Reshaping a nanobody interface, residue by residue

The target is a seed-plant protein annotated as angiotensin-converting enzyme 2, or possibly one domain of it: MENVSAASYVRMVQYLIEKCLVYNMNEQECVAALSKHANIQPVIVATIWKELKKENKDFFKSYLRKMEDMRIVDEDDE

The starting binder is a nanobody of 122 residues: QVQLQESGGGLVQAGGSLRLSCAVSGSLAKQFQFGWYRQAPGKQREFVASITPLGLKTYRDSVKGRFTISRDNAKNTVYLQMNSLKPEDTAVYYCNADGFPDAPGLEILGYWGQGTQVTVSS

Modelled complex:
Amino acid sequence: MENVSAASYVRMVQYLIEKCLVYNMNEQECVAALSKHANIQPVIVATIWKELKKENKDFFKSYLRKMEDMRIVDEDDE
Amino acid sequence: QVQLQESGGGLVQAGGSLRLSCAVSGSLAKQFQFGWYRQAPGKQREFVASITPLGLKTYRDSVKGRFTISRDNAKNTVYLQMNSLKPEDTAVYYCNADGFPDAPGLEILGYWGQGTQVTVSS
């Protein structure tokens, strides 16, 4: 087996998406960051993001609401 | 280095339950993504479930609703609760840990346990 298996590749992309979540990125920001800095095709990032969201609906609902509040509330982004 | 030790496997009747544990030794275990994989005789190792540091979970379709992955960061332990077991769940189950250091290149540091046998009889 000369290449990383498809499952291992998906697990790597999920980890990278989680790093983006730690930095309070939305889907489009994550796609842009990983395509630019990790050379991952945008369609792969978007597909895995959507699958994670489907399997973790409560997490993403809370996460996206928290992120919107942080961007609407007038506080430092330092 | 990270070391992984699985436990909790055994023989169980179809419809029964087992809880697998994966003890993780080493620093920075809280930053690791963990997974469970399984391998039946004569088959390729297949993904079962994963959990990220933030608690994001993913499951193989055939185990959704029956298996639950969880982690206890204080005890550095990952669990796989297996309910409604079927004979096709018979396999050696492996714990996996992927560490992603904050180094350039986004390198993956992968670690595997030695496996624990799960046998589901009809």

Both chains are numbered sequentially, without an antibody numbering scheme. All structures and binding outcomes here are computed predictions, and none comes from an experiment.

The site is mostly helical and draws on two stretches of the target, one including R11, Y15 and E18, the other E55, N56 and F59. The nanobody's second binding loop, CDR2, spans them, reaching from target E18 to F59. From the third loop, CDR3, F100 rests against target M12 and Y15. The framework helps too, with F47 against target R11 and K64 in a salt bridge with target E55.

The first mutant is T52M in CDR2, where the threonine lies against target E18 and hydrogen-bonds to it. Its predicted affinity comes out ahead of the starting design's. Methionine gives up the hydrogen bond but touches target Q14 as well as E18, so its longer, flexible side chain probably covers this surface better. This mutant becomes the working design.

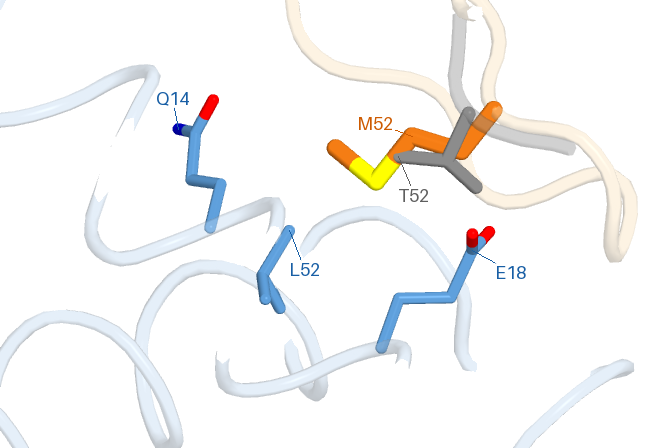
T52M is shown beside target Q14, E18 and L52, with the old side chain gray, the new one orange and target residues blue. Only one of the repeated predictions is pictured each time, with dashes for its possible hydrogen bonds; the description keeps to bonds found in a majority of the models.

The next mutant pairs Q31L in CDR1 with A103I in CDR3. Neither original residue keeps a lasting contact with the target. The predicted effect on binding is strongly unfavorable, and the pair is dropped. The nanobody can no longer be placed reliably on the target, so there are no contacts to interpret.

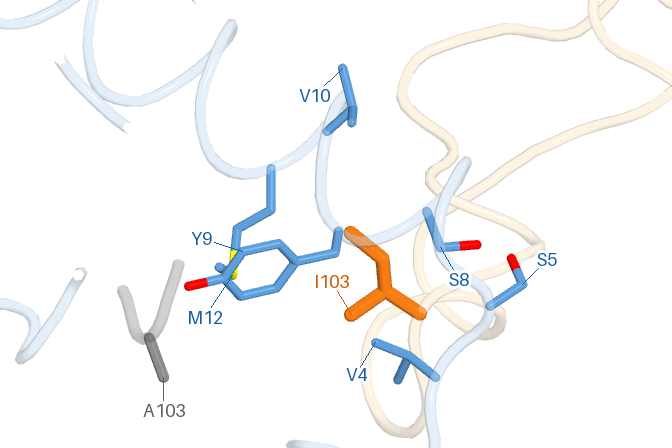
A103I is shown near target S8, Y9 and M12, with the mutant overlaid on the earlier design's pose.

A103I is then tried alone, again replacing an alanine with no regular partner on the target. In silico, it should lower affinity, and alanine stays. Isoleucine finds no partner either, so the contacts don't explain the loss. The double mutant's larger drop suggests that Q31L added harm, at least in that combination.

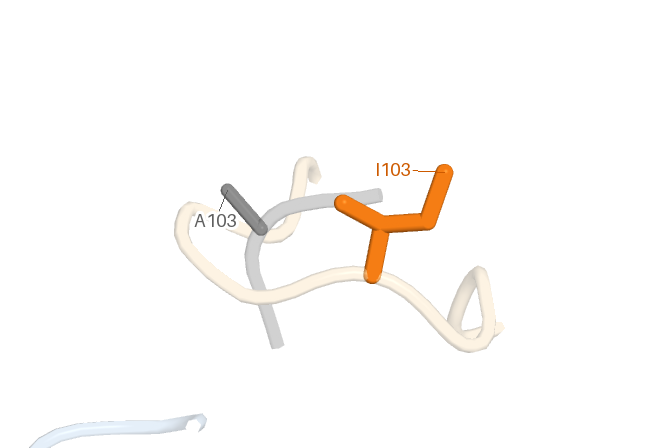
A103I is shown with the old binder overlaid on the new pose and no target residue near enough to draw.

T58N changes a CDR2 threonine that only grazes target Q14, L52 and E55. It is predicted to weaken binding greatly and is discarded. No trustworthy binding geometry emerges. One possibility is that this position prefers some nonpolar surface, which threonine's methyl group offers and asparagine's amide does not.

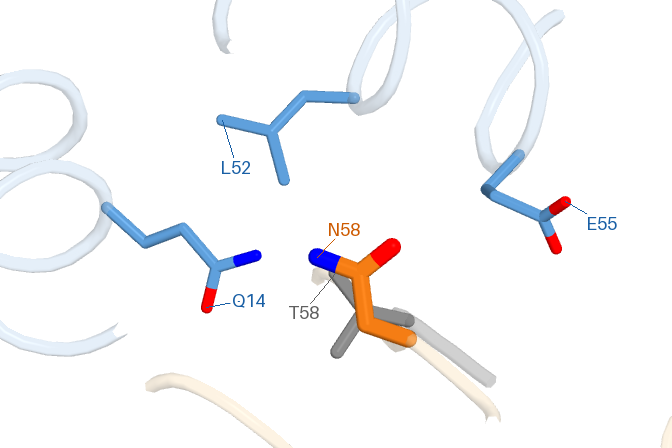
T58N is shown with target Q14, L52 and E55.

P53R and F100V come together, replacing a CDR2 proline that leans on target E18 and the CDR3 phenylalanine on target Y15. Set against the working design, the modelled affinity comes out about even, and neither is kept. Backbone hydrogen bonds take the place of the packing, linking binder R53 to target E18 and binder V100 to target Y15. Both replacements could be neutral, or their effects could cancel.

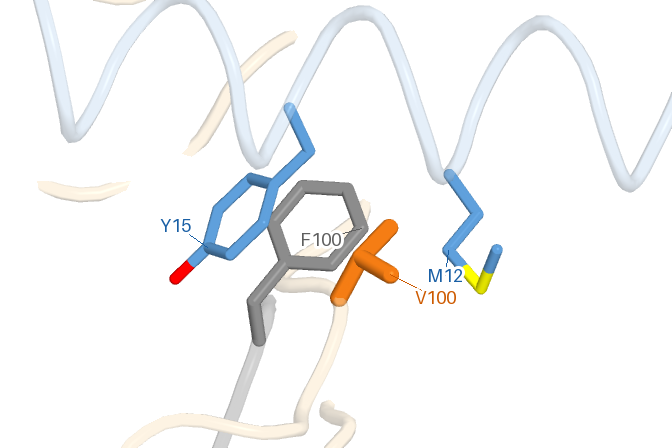
F100V is shown with target M12 and Y15.

Another mutant combines P53R with D98L, removing that same proline and a CDR3 aspartate that forms a salt bridge with target R11. The computed effect is favorable, and both replacements join the working design. Binder R53 makes its backbone hydrogen bond to target E18, L98 lies against target R11, and M52 now reaches target L52. Arginine has a hydrocarbon stem and a flat face, which may explain why leucine can stand in for a charged partner. This comparison cannot divide the credit between the replacements.

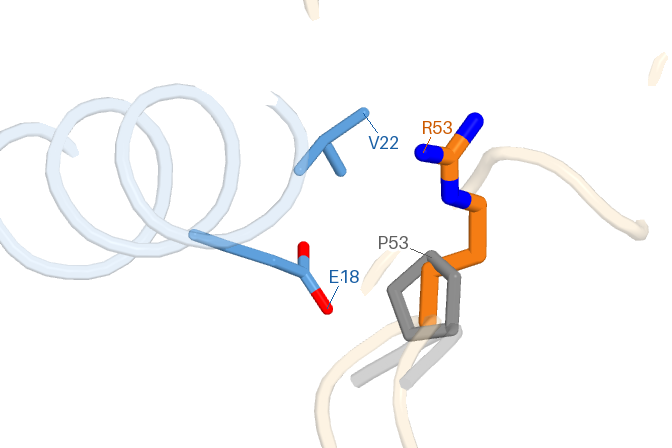
P53R is shown with target E18 and V22.

L106W enlarges a CDR3 leucine that touches target M12. By the calculation, affinity should stay about the same, and leucine is retained. The tryptophan settles on a different patch, made of target L16, K19, C20, L34 and H37. What it gains there may be offset by leaving M12 or rearranging the loop, a reminder that a wider footprint need not be a better one.

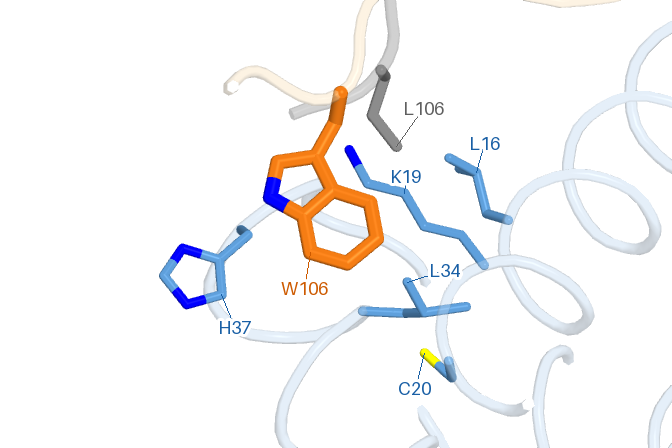
L106W is shown with target L16, K19, C20, L34 and H37, with the old binder overlaid on the new pose.

L56K and K57G alter neighbors in CDR2. The leucine nestles against target N56, F59 and F60, while the lysine has a backbone hydrogen bond to target N56. Together they are predicted to weaken binding severely, and both are rejected. The complex has no dependable pose. Placing a charge against aromatic rings could be costly, and glycine could loosen the backbone, but the two effects are not separated.

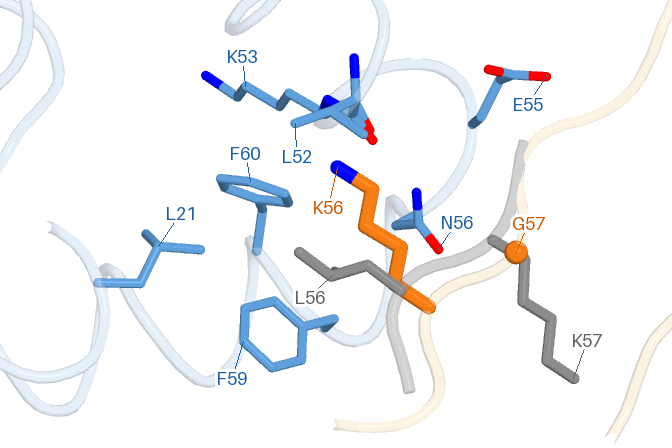
L56K and K57G are shown near target N56, F59 and F60, with the mutant overlaid on the earlier design's pose.

L54A shortens a CDR2 leucine that contacts target E18, L21 and F59. Its predicted affinity falls far behind the working design's, so leucine stays. Alanine keeps the packing and backbone hydrogen bond at target E18 but reaches neither L21 nor F59. Losing that hydrophobic contact is the likely cause, and a new touch between binder Y37 and target A7 does not compensate.

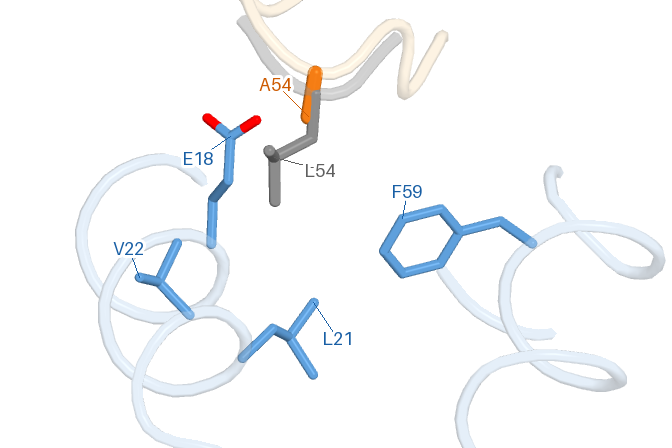
L54A is shown with target E18, L21, V22 and F59.

R53P restores the original CDR2 proline where arginine has a backbone hydrogen bond to target E18. The expected effect on binding is unfavorable, and arginine remains. Proline touches E18 without that bond, plausibly because it has no backbone NH to donate. Target E55 also loses a backbone hydrogen bond with binder Y59 and packing with binder K64. The reversal indicates that R53 contributes in its own right.

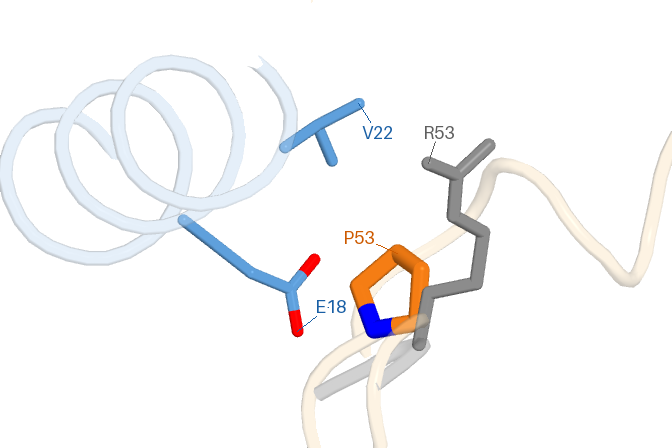
R53P is shown with target E18 and V22.

G99R puts a long, charged side chain on a CDR3 glycine that has no persistent target contact. In silico, it should raise affinity, and it enters the working design. The arginine makes no lasting contact either, although neighboring F100 gains packing on target R11 and loses a backbone hydrogen bond to target Y15. The benefit may be indirect, with the loss of a flexible glycine changing how the loop sits.

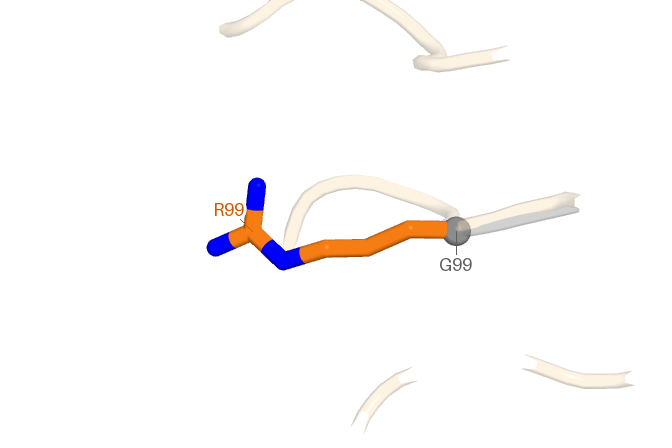
G99R is shown with no target residue near enough to draw.

D102G removes a CDR3 aspartate that hydrogen-bonds to target Y15. It weakens predicted binding and is not kept. Glycine has no stable hold on the target, though binder M52 picks up contact with target E18. The missing hydrogen bond, a floppier loop or both could account for the decline.

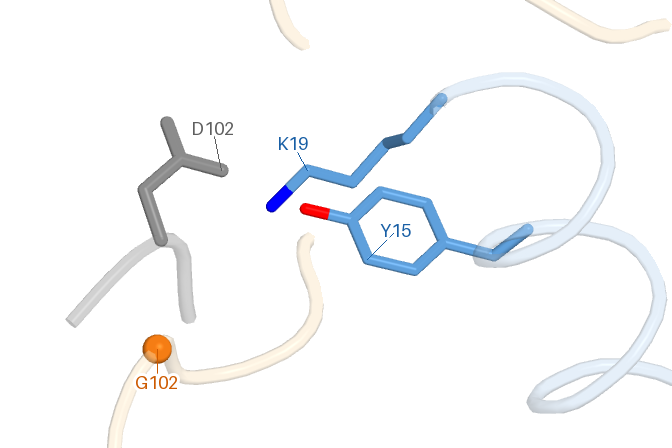
D102G is shown with target Y15 and K19.

N96S and F100S place two serines in CDR3. The asparagine hydrogen-bonds to target R11, and the phenylalanine covers target R11, M12 and Y15. The mutant's computed affinity comes out behind, leaving the working design as it is. The pose shifts, S96 disengages and S100 touches only Y15. The hydrogen bonds from binder Q33 to target R11 and binder D102 to target Y15 disappear, and Q33 rests on Y15. Smaller side chains probably cannot sustain this network, though neither replacement can be singled out.

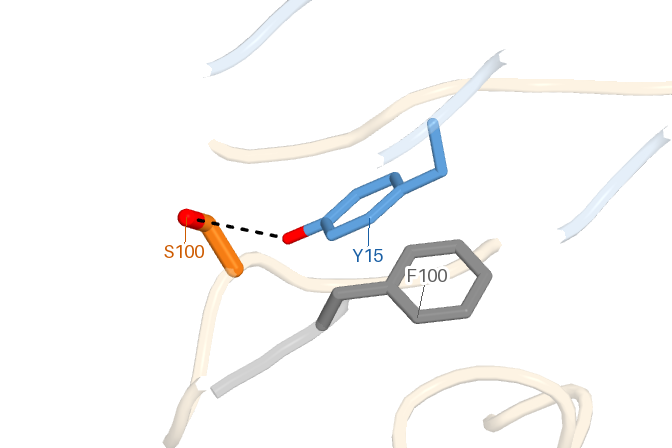
F100S is shown with target Y15, with the old binder overlaid on the new pose.

F100Y adds a hydroxyl to the same binder ring over target R11, M12 and Y15. The predicted effect is unfavorable, so phenylalanine stays. Tyrosine touches the same residues, but binder Q33 loses its hydrogen bond to target R11. The hydroxyl may disturb the polar arrangement around that arginine.

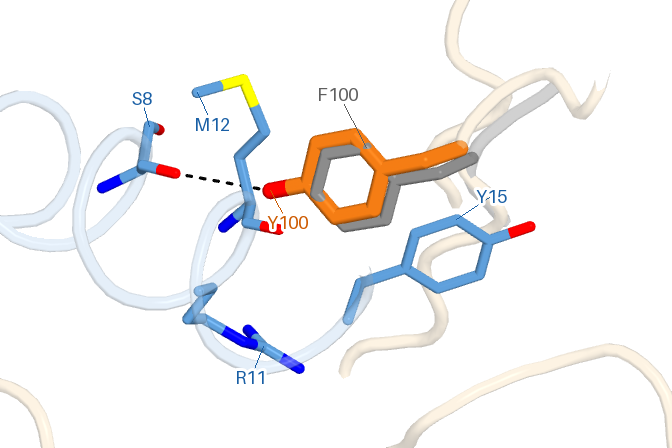
F100Y is shown with target S8, R11, M12 and Y15.

T58F returns to the CDR2 threonine that brushes target Q14, L52 and E55. According to the model it should raise affinity, and it is carried forward. The ring sits against target Q14, while framework Y37 and F47 gain contacts with target V4 and M1, respectively. Taken with T58N, this suggests a loosely filled space that suits a large nonpolar group better than a small polar one.

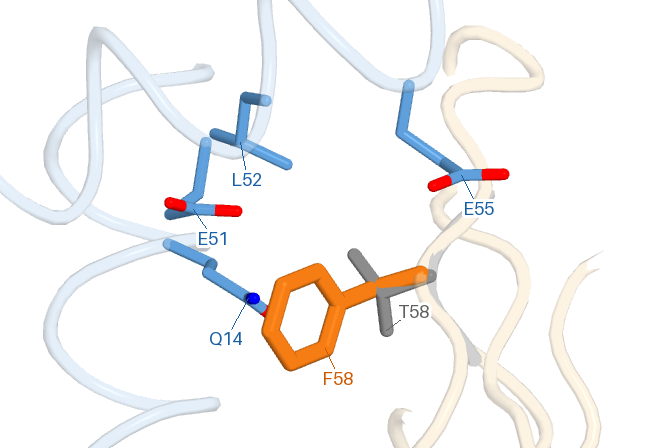
T58F is shown with target Q14, E51, L52 and E55.

S50T adds a methyl group to a CDR2 serine lying against target R11. It is predicted to weaken binding sharply, and serine is retained. Threonine only skims target R11 and Q14. Binder Y37 loses target V4 and binder F47 loses target M1 and A7, although binder D102 gains a salt bridge to target K19. The spot is probably too tight for a branched side chain.

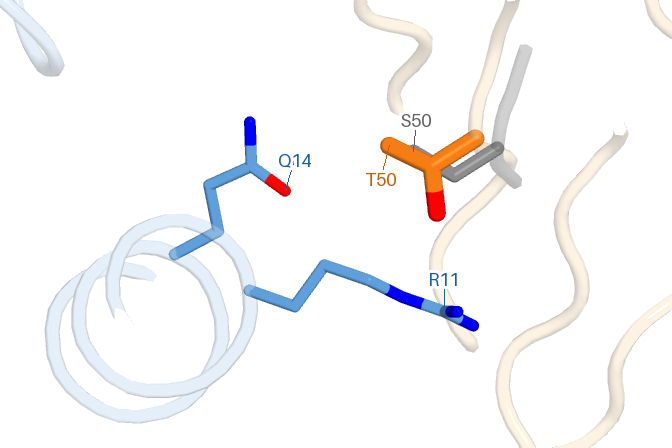
S50T is shown with target R11 and Q14.

G35L and F100I change a CDR1 glycine in faint contact with target R11 and the CDR3 ring on target R11, M12 and Y15. Predicted affinity comes out far behind the working design's, and neither is adopted. Binder L35 presses on R11, while I100 holds only Y15, through packing and a backbone hydrogen bond. Binder F47, M52 and L54 gain contacts, but Q33 loses its hydrogen bond to target R11 and Y37 leaves target V4 and A7. Crowding near R11, loss of the ring or both may be responsible.

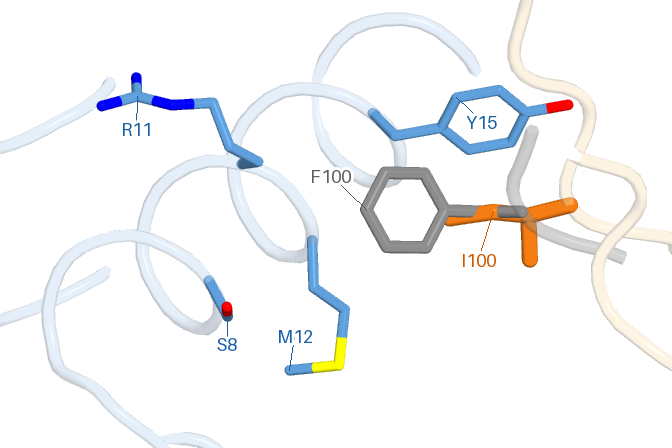
F100I is shown with target S8, R11, M12 and Y15.

The best design overall carries T52M, P53R, T58F, D98L and G99R. It is predicted to bind far better than the starting nanobody, and its interface is modelled with confidence.

Its sequence is: QVQLQESGGGLVQAGGSLRLSCAVSGSLAKQFQFGWYRQAPGKQREFVASIMRLGLKFYRDSVKGRFTISRDNAKNTVYLQMNSLKPEDTAVYYCNALRFPDAPGLEILGYWGQGTQVTVSS

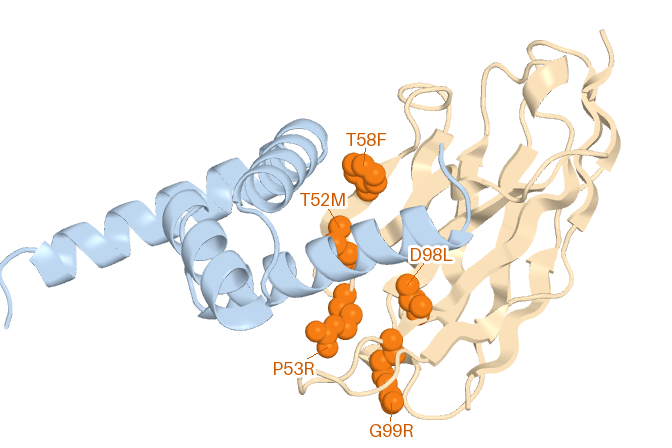
The whole final complex is shown with the target pale blue, the binder pale orange and the side chains that differ from the start as orange spheres.

The predictions favor a binder that surrounds target R11 without crowding it. Binder Q33, Y37 and N96 supply hydrogen bonds there, while a small S50, a nonpolar L98 and an aromatic F100 supply packing. Target Y15 is held by F100 and by hydrogen bonds from binder P101 and D102. Arginine is preferred to glycine at binder position 99, apparently for indirect reasons.

In CDR2, they favor sizeable hydrophobic side chains, with M52 and F58 on target Q14 and with L54 and L56 on target F59. Backbone hydrogen bonds tie binder R53 and L54 to target E18, and binder K57 to target N56. The framework covers target M1, V4 and A7 and pairs K64 with target E51 and E55.

On the binder, the predictions argue against branching at position 50, proline at 53, a short side chain at 54, asparagine at 58, tyrosine at 100, glycine at 102 and isoleucine at 103. Bulk at 35, charge at 56 and smaller residues at 96 and 100 also deserve caution, though these were tried only alongside other replacements.